# Fitting a helical minibinder to a TIGR04076 family protein

A tryptophan sits on one of the target's helices, its broad indole ring pressed against leucine and isoleucine side chains from a 63-residue minibinder. The target is a TIGR04076 family protein, and the minibinder is our starting design. Every structure and binding outcome here is a computed prediction, with no assay behind it.

Target sequence: MDSQRLDLNLDLNQIKDHNGYKEMWKKLGRVEIRMVEKYEECKHCLGDSFIYENPYKKPEGVCTALLHVLDLYIWRVTLGFPSWNGKGRRIFKLHCPDPKGTVWEMKKIED

Starting binder: SLSSEEVRRIVDDLVEEQKDALARGDEFGVFRAIRELLKLYQRLQRQGNEEGADAFEDAIAAQ

Predicted structure:
């Protein structure tokens, strides 16, 4: 239950371009996104799961609007920052942009 | 050392920069904002600024 500070074992001064950011993400890992709630018709189904490997290799077949929202928040999940209330590591829940929409759970893949 | 209030303000500003860059398709701007956020967090940790690090994490979670 205890909060633990994220250890960013990265040389951030070397991260100056796309290659540097790609190398950064390789060290951070991947995120699973999974639909946990569905309130409207959508090409995706409840329980569907995709892997977001990095900003340069996004999952194929995922709704473009959802990917856009994922791009806003995915970095927090990959780095292990708290999701809702400050302390601790939590699974992020993200609503797609549609008003009724769908809810997706983002979870860092442990390696 | 940075106060909790200063940390929250900087985080909010950088997250807004990241959102703005993403909205205009400025991929480098997105990554630059994230890099600066991570640099701030590392600075807070290296300095032992626990209140600042808490404020950072709270501000990130509030986004």
């Amino acid at each position: 239950m205890d909060s633990q500070r994220l250890d960013l074992n990265l040389d951030l001064n070397q991260i100056k371009d796309h290659n540097g950011y790609k190398e950064m993400w390789k060290k951070l890992g991947r995120v699973e996104i999974r639909m946990v709630e569905k309130y409207e018709e959508c090409k995706h189904c409840l329980g569907d799961s995709f892997i977001y490997e990095n900003p340069y290799k996004k999952p194929e077949g995922v709704c473009t609007a959802l990917l856009h929202v994922l791009d806003l928040y995915i970095w927090r999940v990959t780095l292990g920052f708290p999701s809702w209330n400050g302390k601790g590591r939590r699974i992020f829940k993200l609503h797609c942009p549609d008003p009724k929409g769908t809810v997706w759970e983002m979870k860092k893949i442990e390696d | 050392s940075l106060s909790s209030e200063e940390v929250r303000r900087i985080v909010d500003d950088l997250v807004e920069e990241q959102k703005d860059a993403l909205a205009r398709g400025d991929e480098f701007g997105v990554f630059r904002a994230i890099r600066e956020l991570l640099k701030l967090y590392q600075r807070l940790q290296r300095q032992g600024n626990e209140e600042g690090a808490d404020a950072f994490e709270d501000a990130i979670a509030a986004q």

Each variant is built from, and compared with, the best design so far, called the template. Mutations are always in the binder.

## Along the binder's helices

Ala53, on binder helix 3, rests against the target's Arg5. Is the A53M variant a stronger binder? No, it is predicted to bind about as well. Methionine meets the same arginine, so its extra length seems to buy nothing, and the template stays.

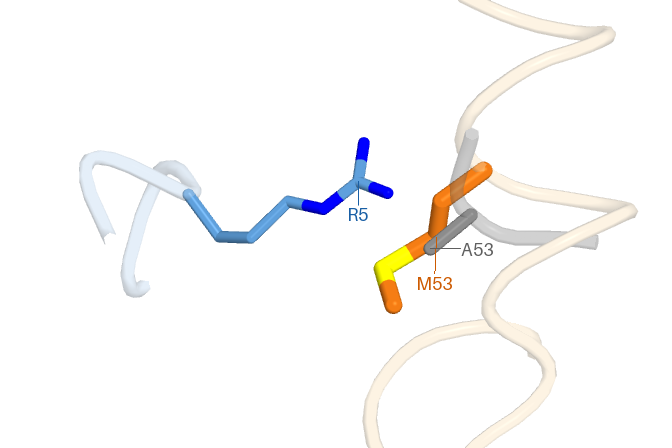
A53M beside target Arg5, with the old side chain gray, the new one orange and the target's residue blue. Only one of the repeated predictions is pictured each time, with dashes for its possible hydrogen bonds; only those that persist from model to model count as bonds in the text.

On helix 2, Phe28 touches target Asp17 and His18, while Ile34 touches that tryptophan, Trp75. How is binding affected by F28V with I34K? Negatively, in the prediction. No reliable bound arrangement emerges, so contacts cannot explain it, though burying a lysine's charge is a plausible cost.

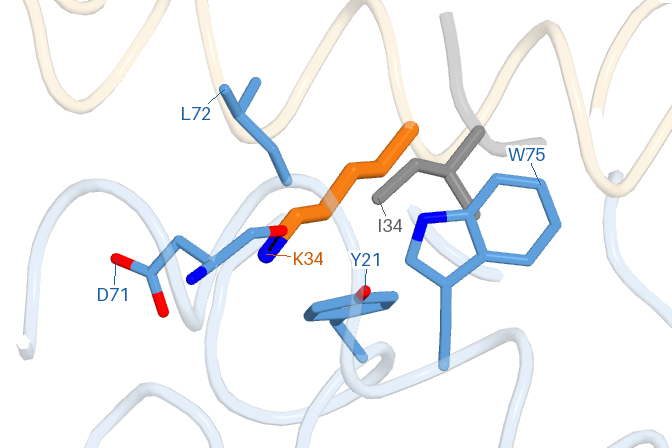
I34K with target Tyr21, Asp71, Leu72 and Trp75.

Gln18 on helix 1 only grazes target Asp71, Leu72 and Trp75; Phe31 on helix 2 lies against target His18, Tyr21, Pro55 and Tyr56. Do Q18H and F31H make a weaker or stronger partner? Much stronger, the modelling suggests, and this becomes the template. The binder's His18 settles against Leu72 and Trp75, and its His31 hydrogen-bonds to target Trp25 and Tyr56. A polar ring may suit those aromatics' NH and OH groups, but either mutation could drive the gain.

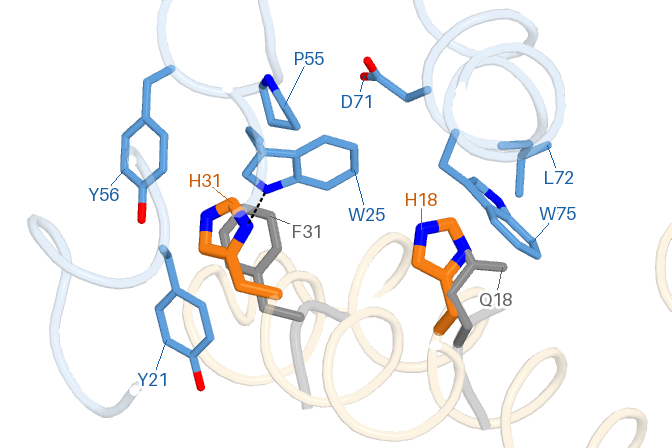
F31H and Q18H among target Trp25, Tyr56, Leu72 and Trp75.

Phe56, on helix 3, leans on target Phe81. Could F56V weaken the interaction? Yes, it is predicted to weaken it greatly. Valine finds no lasting contact, the binder shifts, and its His18 leaves target Leu72 and Trp75. The large ring probably helps hold the binder in position.

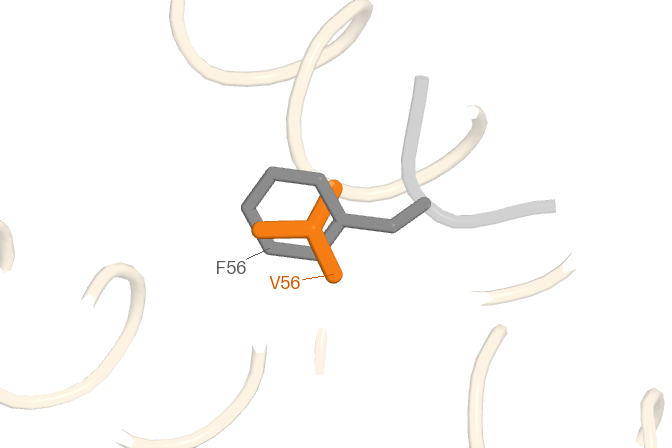
F56V, with the old binder laid onto the new pose.

## Helix 2 and its neighbours

His31 has its hydrogen bonds, Arg32 skims target Tyr21, and Gln42 touches target Leu12 and bonds to the Leu10 backbone. Suppose someone swapped in H31M, R32F and Q42V. Would that be an upgrade? No, a steep predicted downgrade. Met31 and Val42 give up those bonds, a likely cost, and Phe32 finds no stable partner.

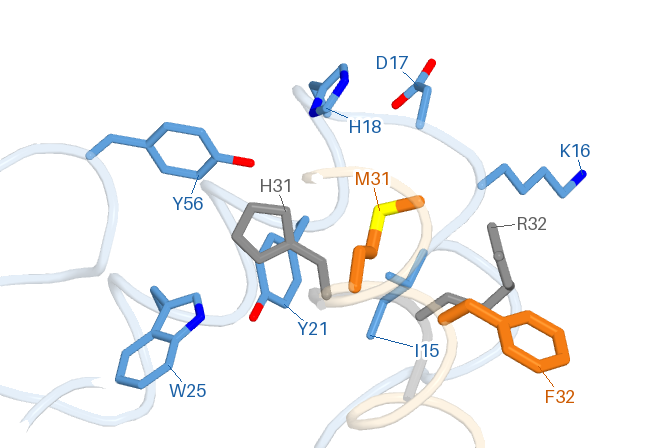
H31M and R32F near target Asp17, Tyr21, Trp25 and Tyr56.

Arg35 runs along target Leu12, Ile15, Tyr21 and Met24, hydrogen-bonding to Tyr21 and the Ile15 backbone. Is the R35H variant a stronger binder? No, it is computed to be far weaker. Histidine keeps those neighbours but bonds to the Leu12 backbone instead, and binder Lys39 loses its bond to target Asn13. Arginine's reach seems to matter.

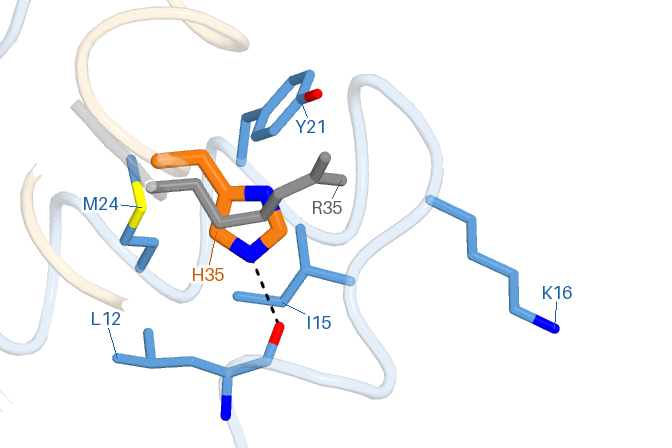
R35H with target Leu12, Ile15, Tyr21 and Met24.

Binder His18 contacts target Leu72 and Trp75, Phe28 covers target Asp17, His18 and Tyr21, and the terminal Gln63 meets target Arg76. What do H18E, F28L and Q63N do to binding? They are predicted to hurt it. Glu18 trades packing for a hydrogen bond to Trp75, Leu28 lets go of Asp17, and Asn63 hardly reaches Arg76. Thinner packing overall may be responsible.

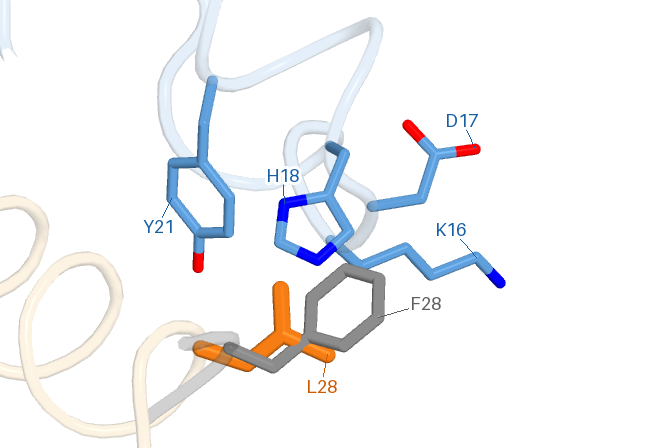
F28L beside target Asp17, His18 and Tyr21.

Phe28 still covers that patch. Gln45 touches target Arg5 and bonds to the Leu6 backbone, while Ile60 on helix 3 meets target Trp75, Arg76 and Phe81. Do F28L, Q45F and I60A give a weaker or stronger partner? Stronger, by the prediction, and all three enter the template. Leu28 keeps the patch, Ala60 bonds to Arg76 through its backbone, and Phe45 spreads over target Met1, Ser3, Arg5 and Leu6. That wider coverage may help, though no mutation is tested alone.

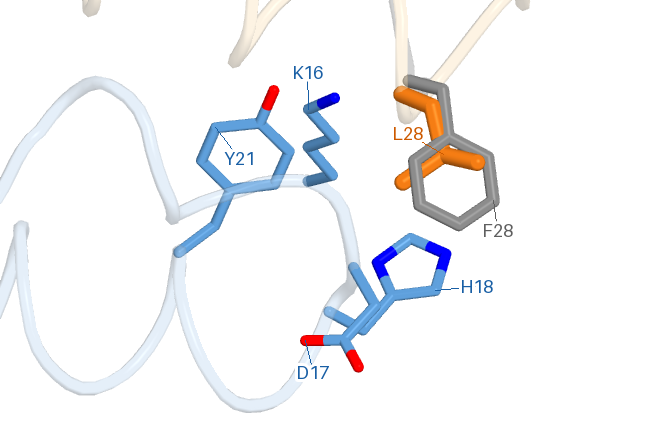
F28L with target Lys16, Asp17, His18 and Tyr21.

His31 bonds to target Trp25 and Tyr56, and Phe56 touches target Phe81. Could H31F with F56Y weaken the interaction? Yes, a large loss is expected. Both new rings preserve the packing, but phenylalanine cannot make histidine's hydrogen bonds. That points to position 31, without clearing the added hydroxyl at 56.

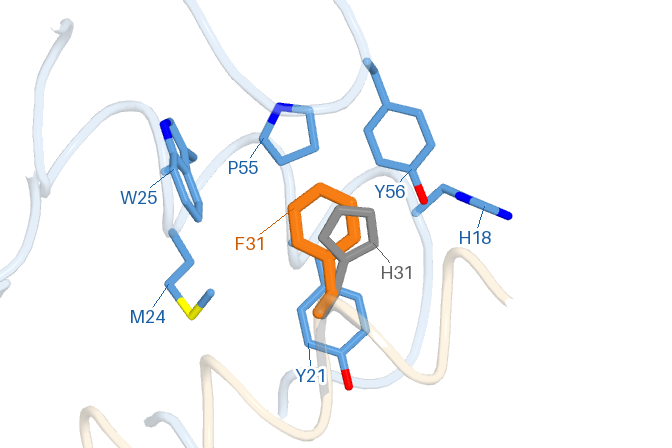
H31F among target Tyr21, Trp25, Pro55 and Tyr56.

## The hydrophobic middle

Leu38 nestles among target Leu6, Leu12, Met24 and Leu28. Tyr41 bonds to target Arg5 and touches Leu6, Leu79 and Phe81, while Leu44 brushes target Met1. Would swapping in L38H, Y41Q and L44A be an upgrade? No, a major computed downgrade. The complex is too uncertain to read contacts from, but polar replacements probably suit this oily surface poorly.

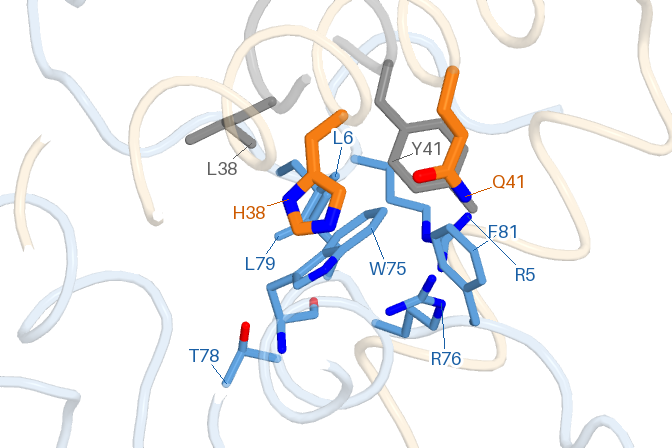
Y41Q and L38H laid onto the earlier design's pose, near target Arg5, Leu6, Leu79 and Phe81.

With Leu38 in that cluster and Ala60 against target Trp75 and Phe81, is the L38M and A60W variant a stronger binder? No, it is modelled as much weaker. Both new side chains reach target Leu79, while binder Tyr41 loses it and Leu6. They may be crowding out existing packing.

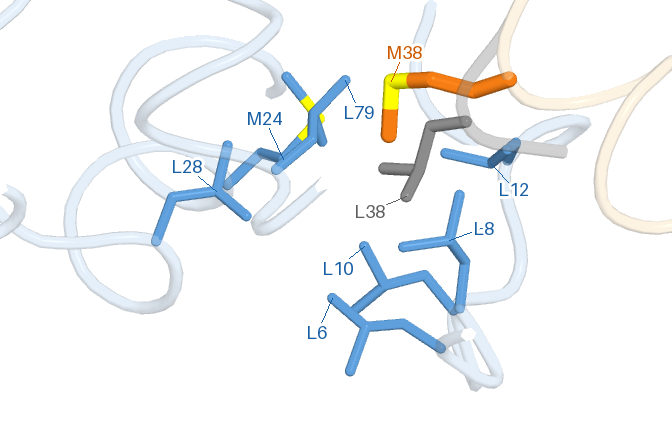
L38M with target Leu8, Leu12, Met24 and Leu79.

Ile34 touches target Trp25 and Trp75. How is binding affected by I34V? Positively, in the prediction, so valine joins the template. It keeps both tryptophans and adds target Met24. Elsewhere, binder Phe56 reaches Trp75 and Glu57 bonds to target Ser83. Trimming one carbon may let the surfaces seat more closely.

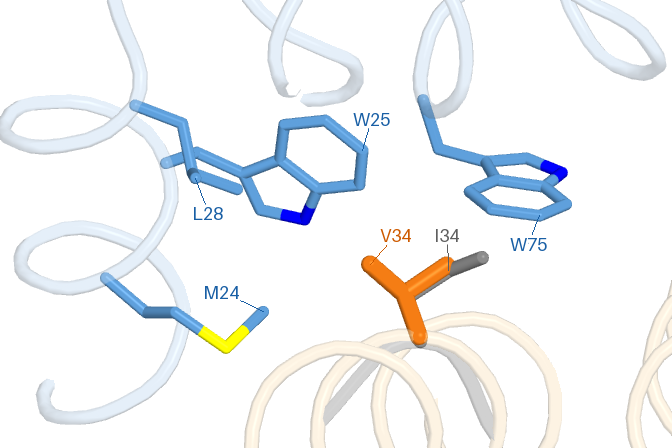
I34V among target Met24, Trp25, Leu28 and Trp75.

Leu37 lies on target Trp75, and Phe45 on target Met1, Ser3 and Arg5. Do L37F and F45I make a weaker or stronger partner? Weaker, it appears from the model. Phe37 gains no new neighbour and Ile45 retains only Arg5, so reduced coverage of the target's N-terminus is a possible cause.

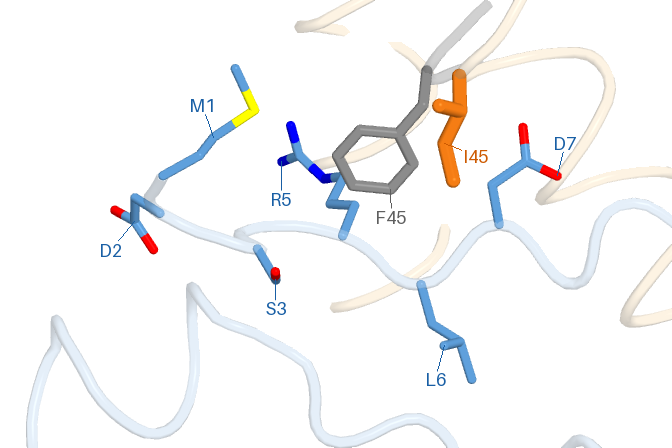
F45I beside target Met1, Ser3 and Arg5.

## The polar side chains

On helix 3, Glu57 touches target Phe81 and bonds to Ser83, while Asp58 has no consistent partner. Leu37 still meets target Trp75. Could L37Y, E57Y and D58Y weaken the interaction? Yes, severely, by the prediction. Tyr37 stays on Trp75 and Tyr58 remains unengaged. Tyr57 reaches target Trp84 and Phe92 and bonds to the Pro82 backbone, which may not repay the loss of Ser83.

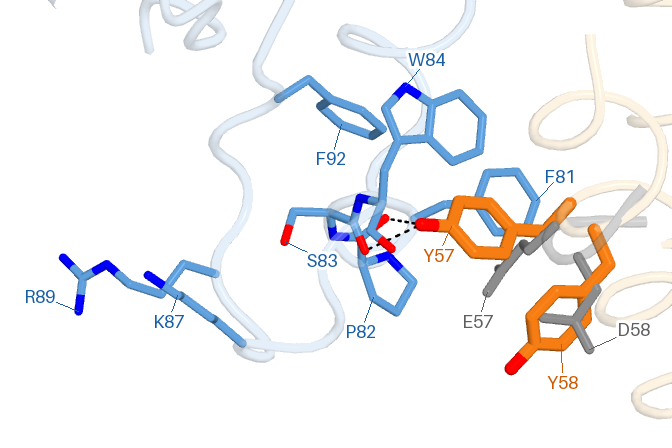
E57Y and D58Y near target Phe81, Pro82, Ser83, Trp84 and Phe92.

His31 sits against target Tyr21, Pro55 and Tyr56; Lys39 touches target Leu12 and bonds to Asn13. Suppose H31D and K39L went in. Would binding improve? No, a large downgrade is predicted. Asp31 still bonds to target Trp25 and Tyr56 but loses Pro55, and Leu39 drops the Asn13 bond. Hydrogen bonding alone may not suffice at 31, though K39L could also be responsible.

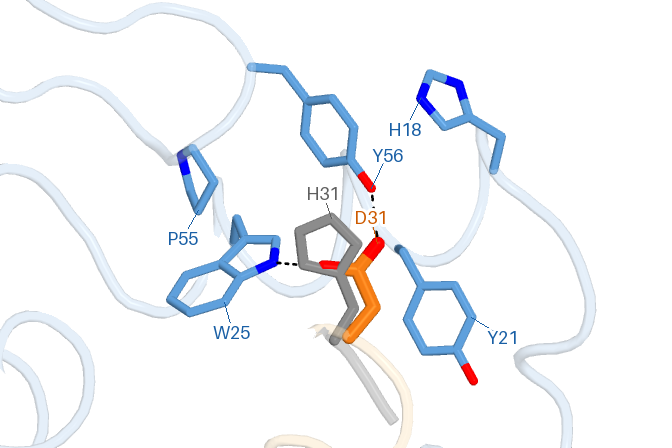
H31D with target Tyr21, Trp25, Pro55 and Tyr56.

Phe45 covers the target's N-terminus, Arg46 just reaches target Ser3, and Glu57 holds target Ser83. Do F45V, R46F and E57L make a stronger binder? No, a far weaker one in the model. Neither Val45 nor Phe46 stays in contact, Leu57 keeps only target Phe81, and the binder moves. Losing packing and hydrogen bonds together probably unseats it.

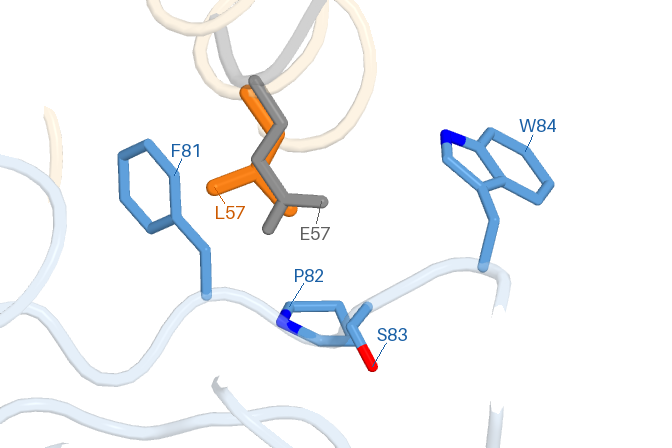
E57L beside target Phe81, Pro82, Ser83 and Trp84.

Gln42 now touches target Leu6 and bonds to its backbone. How does Q42F affect binding? Very negatively, as computed. The ring contacts target Leu6, Leu8, Leu12, Met24, Leu28 and Leu79, yet the hydrogen bond disappears, and binder Leu38 and Tyr41 both lose Leu6. It seems to intrude on space its neighbours already use.

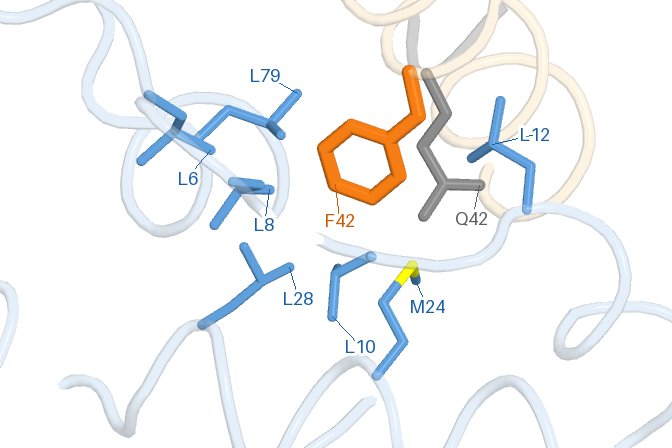
Q42F among target Leu6, Leu8, Leu12, Met24 and Leu79, with the old binder laid onto the new pose.

Glu57 bonds to target Ser83, while Gln63 lightly brushes target Tyr73 and Arg76. Do E57V and Q63Y give a weaker or stronger partner? Much weaker, the prediction says. Val57 meets target Trp75, Arg76 and Phe81, and Tyr63 finds target Tyr56. The Ser83 bonds are again missing, a likely contributor.

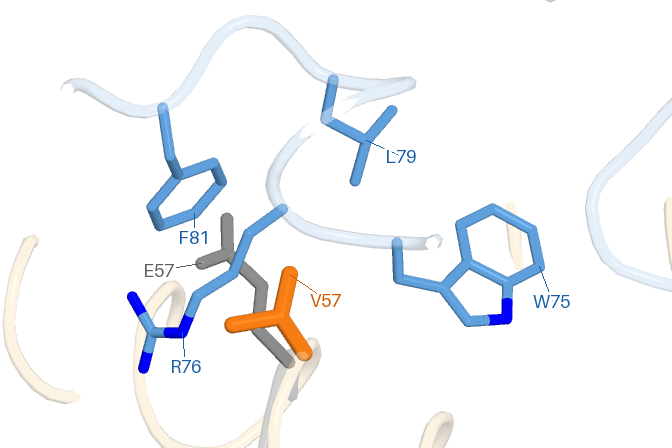
E57V near target Trp75, Arg76 and Phe81, with the old binder laid onto the new pose.

## The whole interface

The best design carries Q18H, F28L, F31H, I34V, Q45F and I60A. It is predicted to bind far better than the start, with a confidently modelled interface.

Final binder: SLSSEEVRRIVDDLVEEHKDALARGDELGVHRAVRELLKLYQRLFRQGNEEGADAFEDAAAAQ

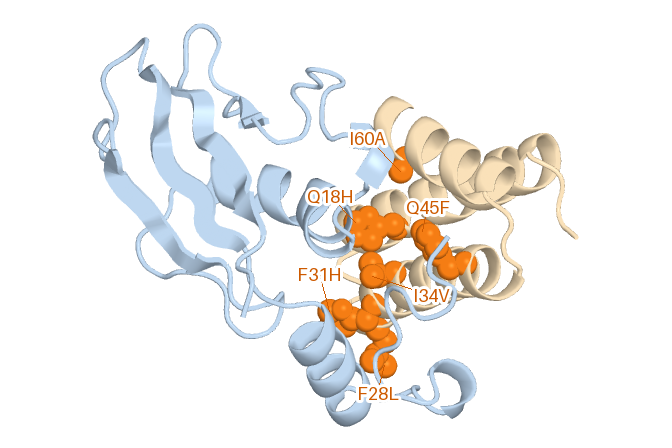
The final complex, target pale blue and binder pale orange, with side chains that differ from the start as orange spheres.

The predictions favor a binder whose helix 2 carries most of the interface. Its middle is hydrophobic and modest in size: Val34 and Leu37 against target Trp75, and Leu38 in the target's leucine-rich cluster. Aromatic rings are favored around it, with Tyr41 and Phe56 on target Phe81 and Phe45 over the target's N-terminus.

They also favor particular polar side chains: His31 for target Trp25 and Tyr56, Arg35 for target Tyr21 and the Ile15 backbone, Gln42 for the target's Leu6 backbone, and Glu57 for target Ser83. Single mutations support the choices at 34, 35, 42 and 56; the others are inferred from combinations.

The modelled outcomes argue against putting charge or polarity in the hydrophobic middle, shrinking the rings at 45 and 56, and trading these hydrogen bonds for greasy bulk, even when the larger side chain touches more of the target.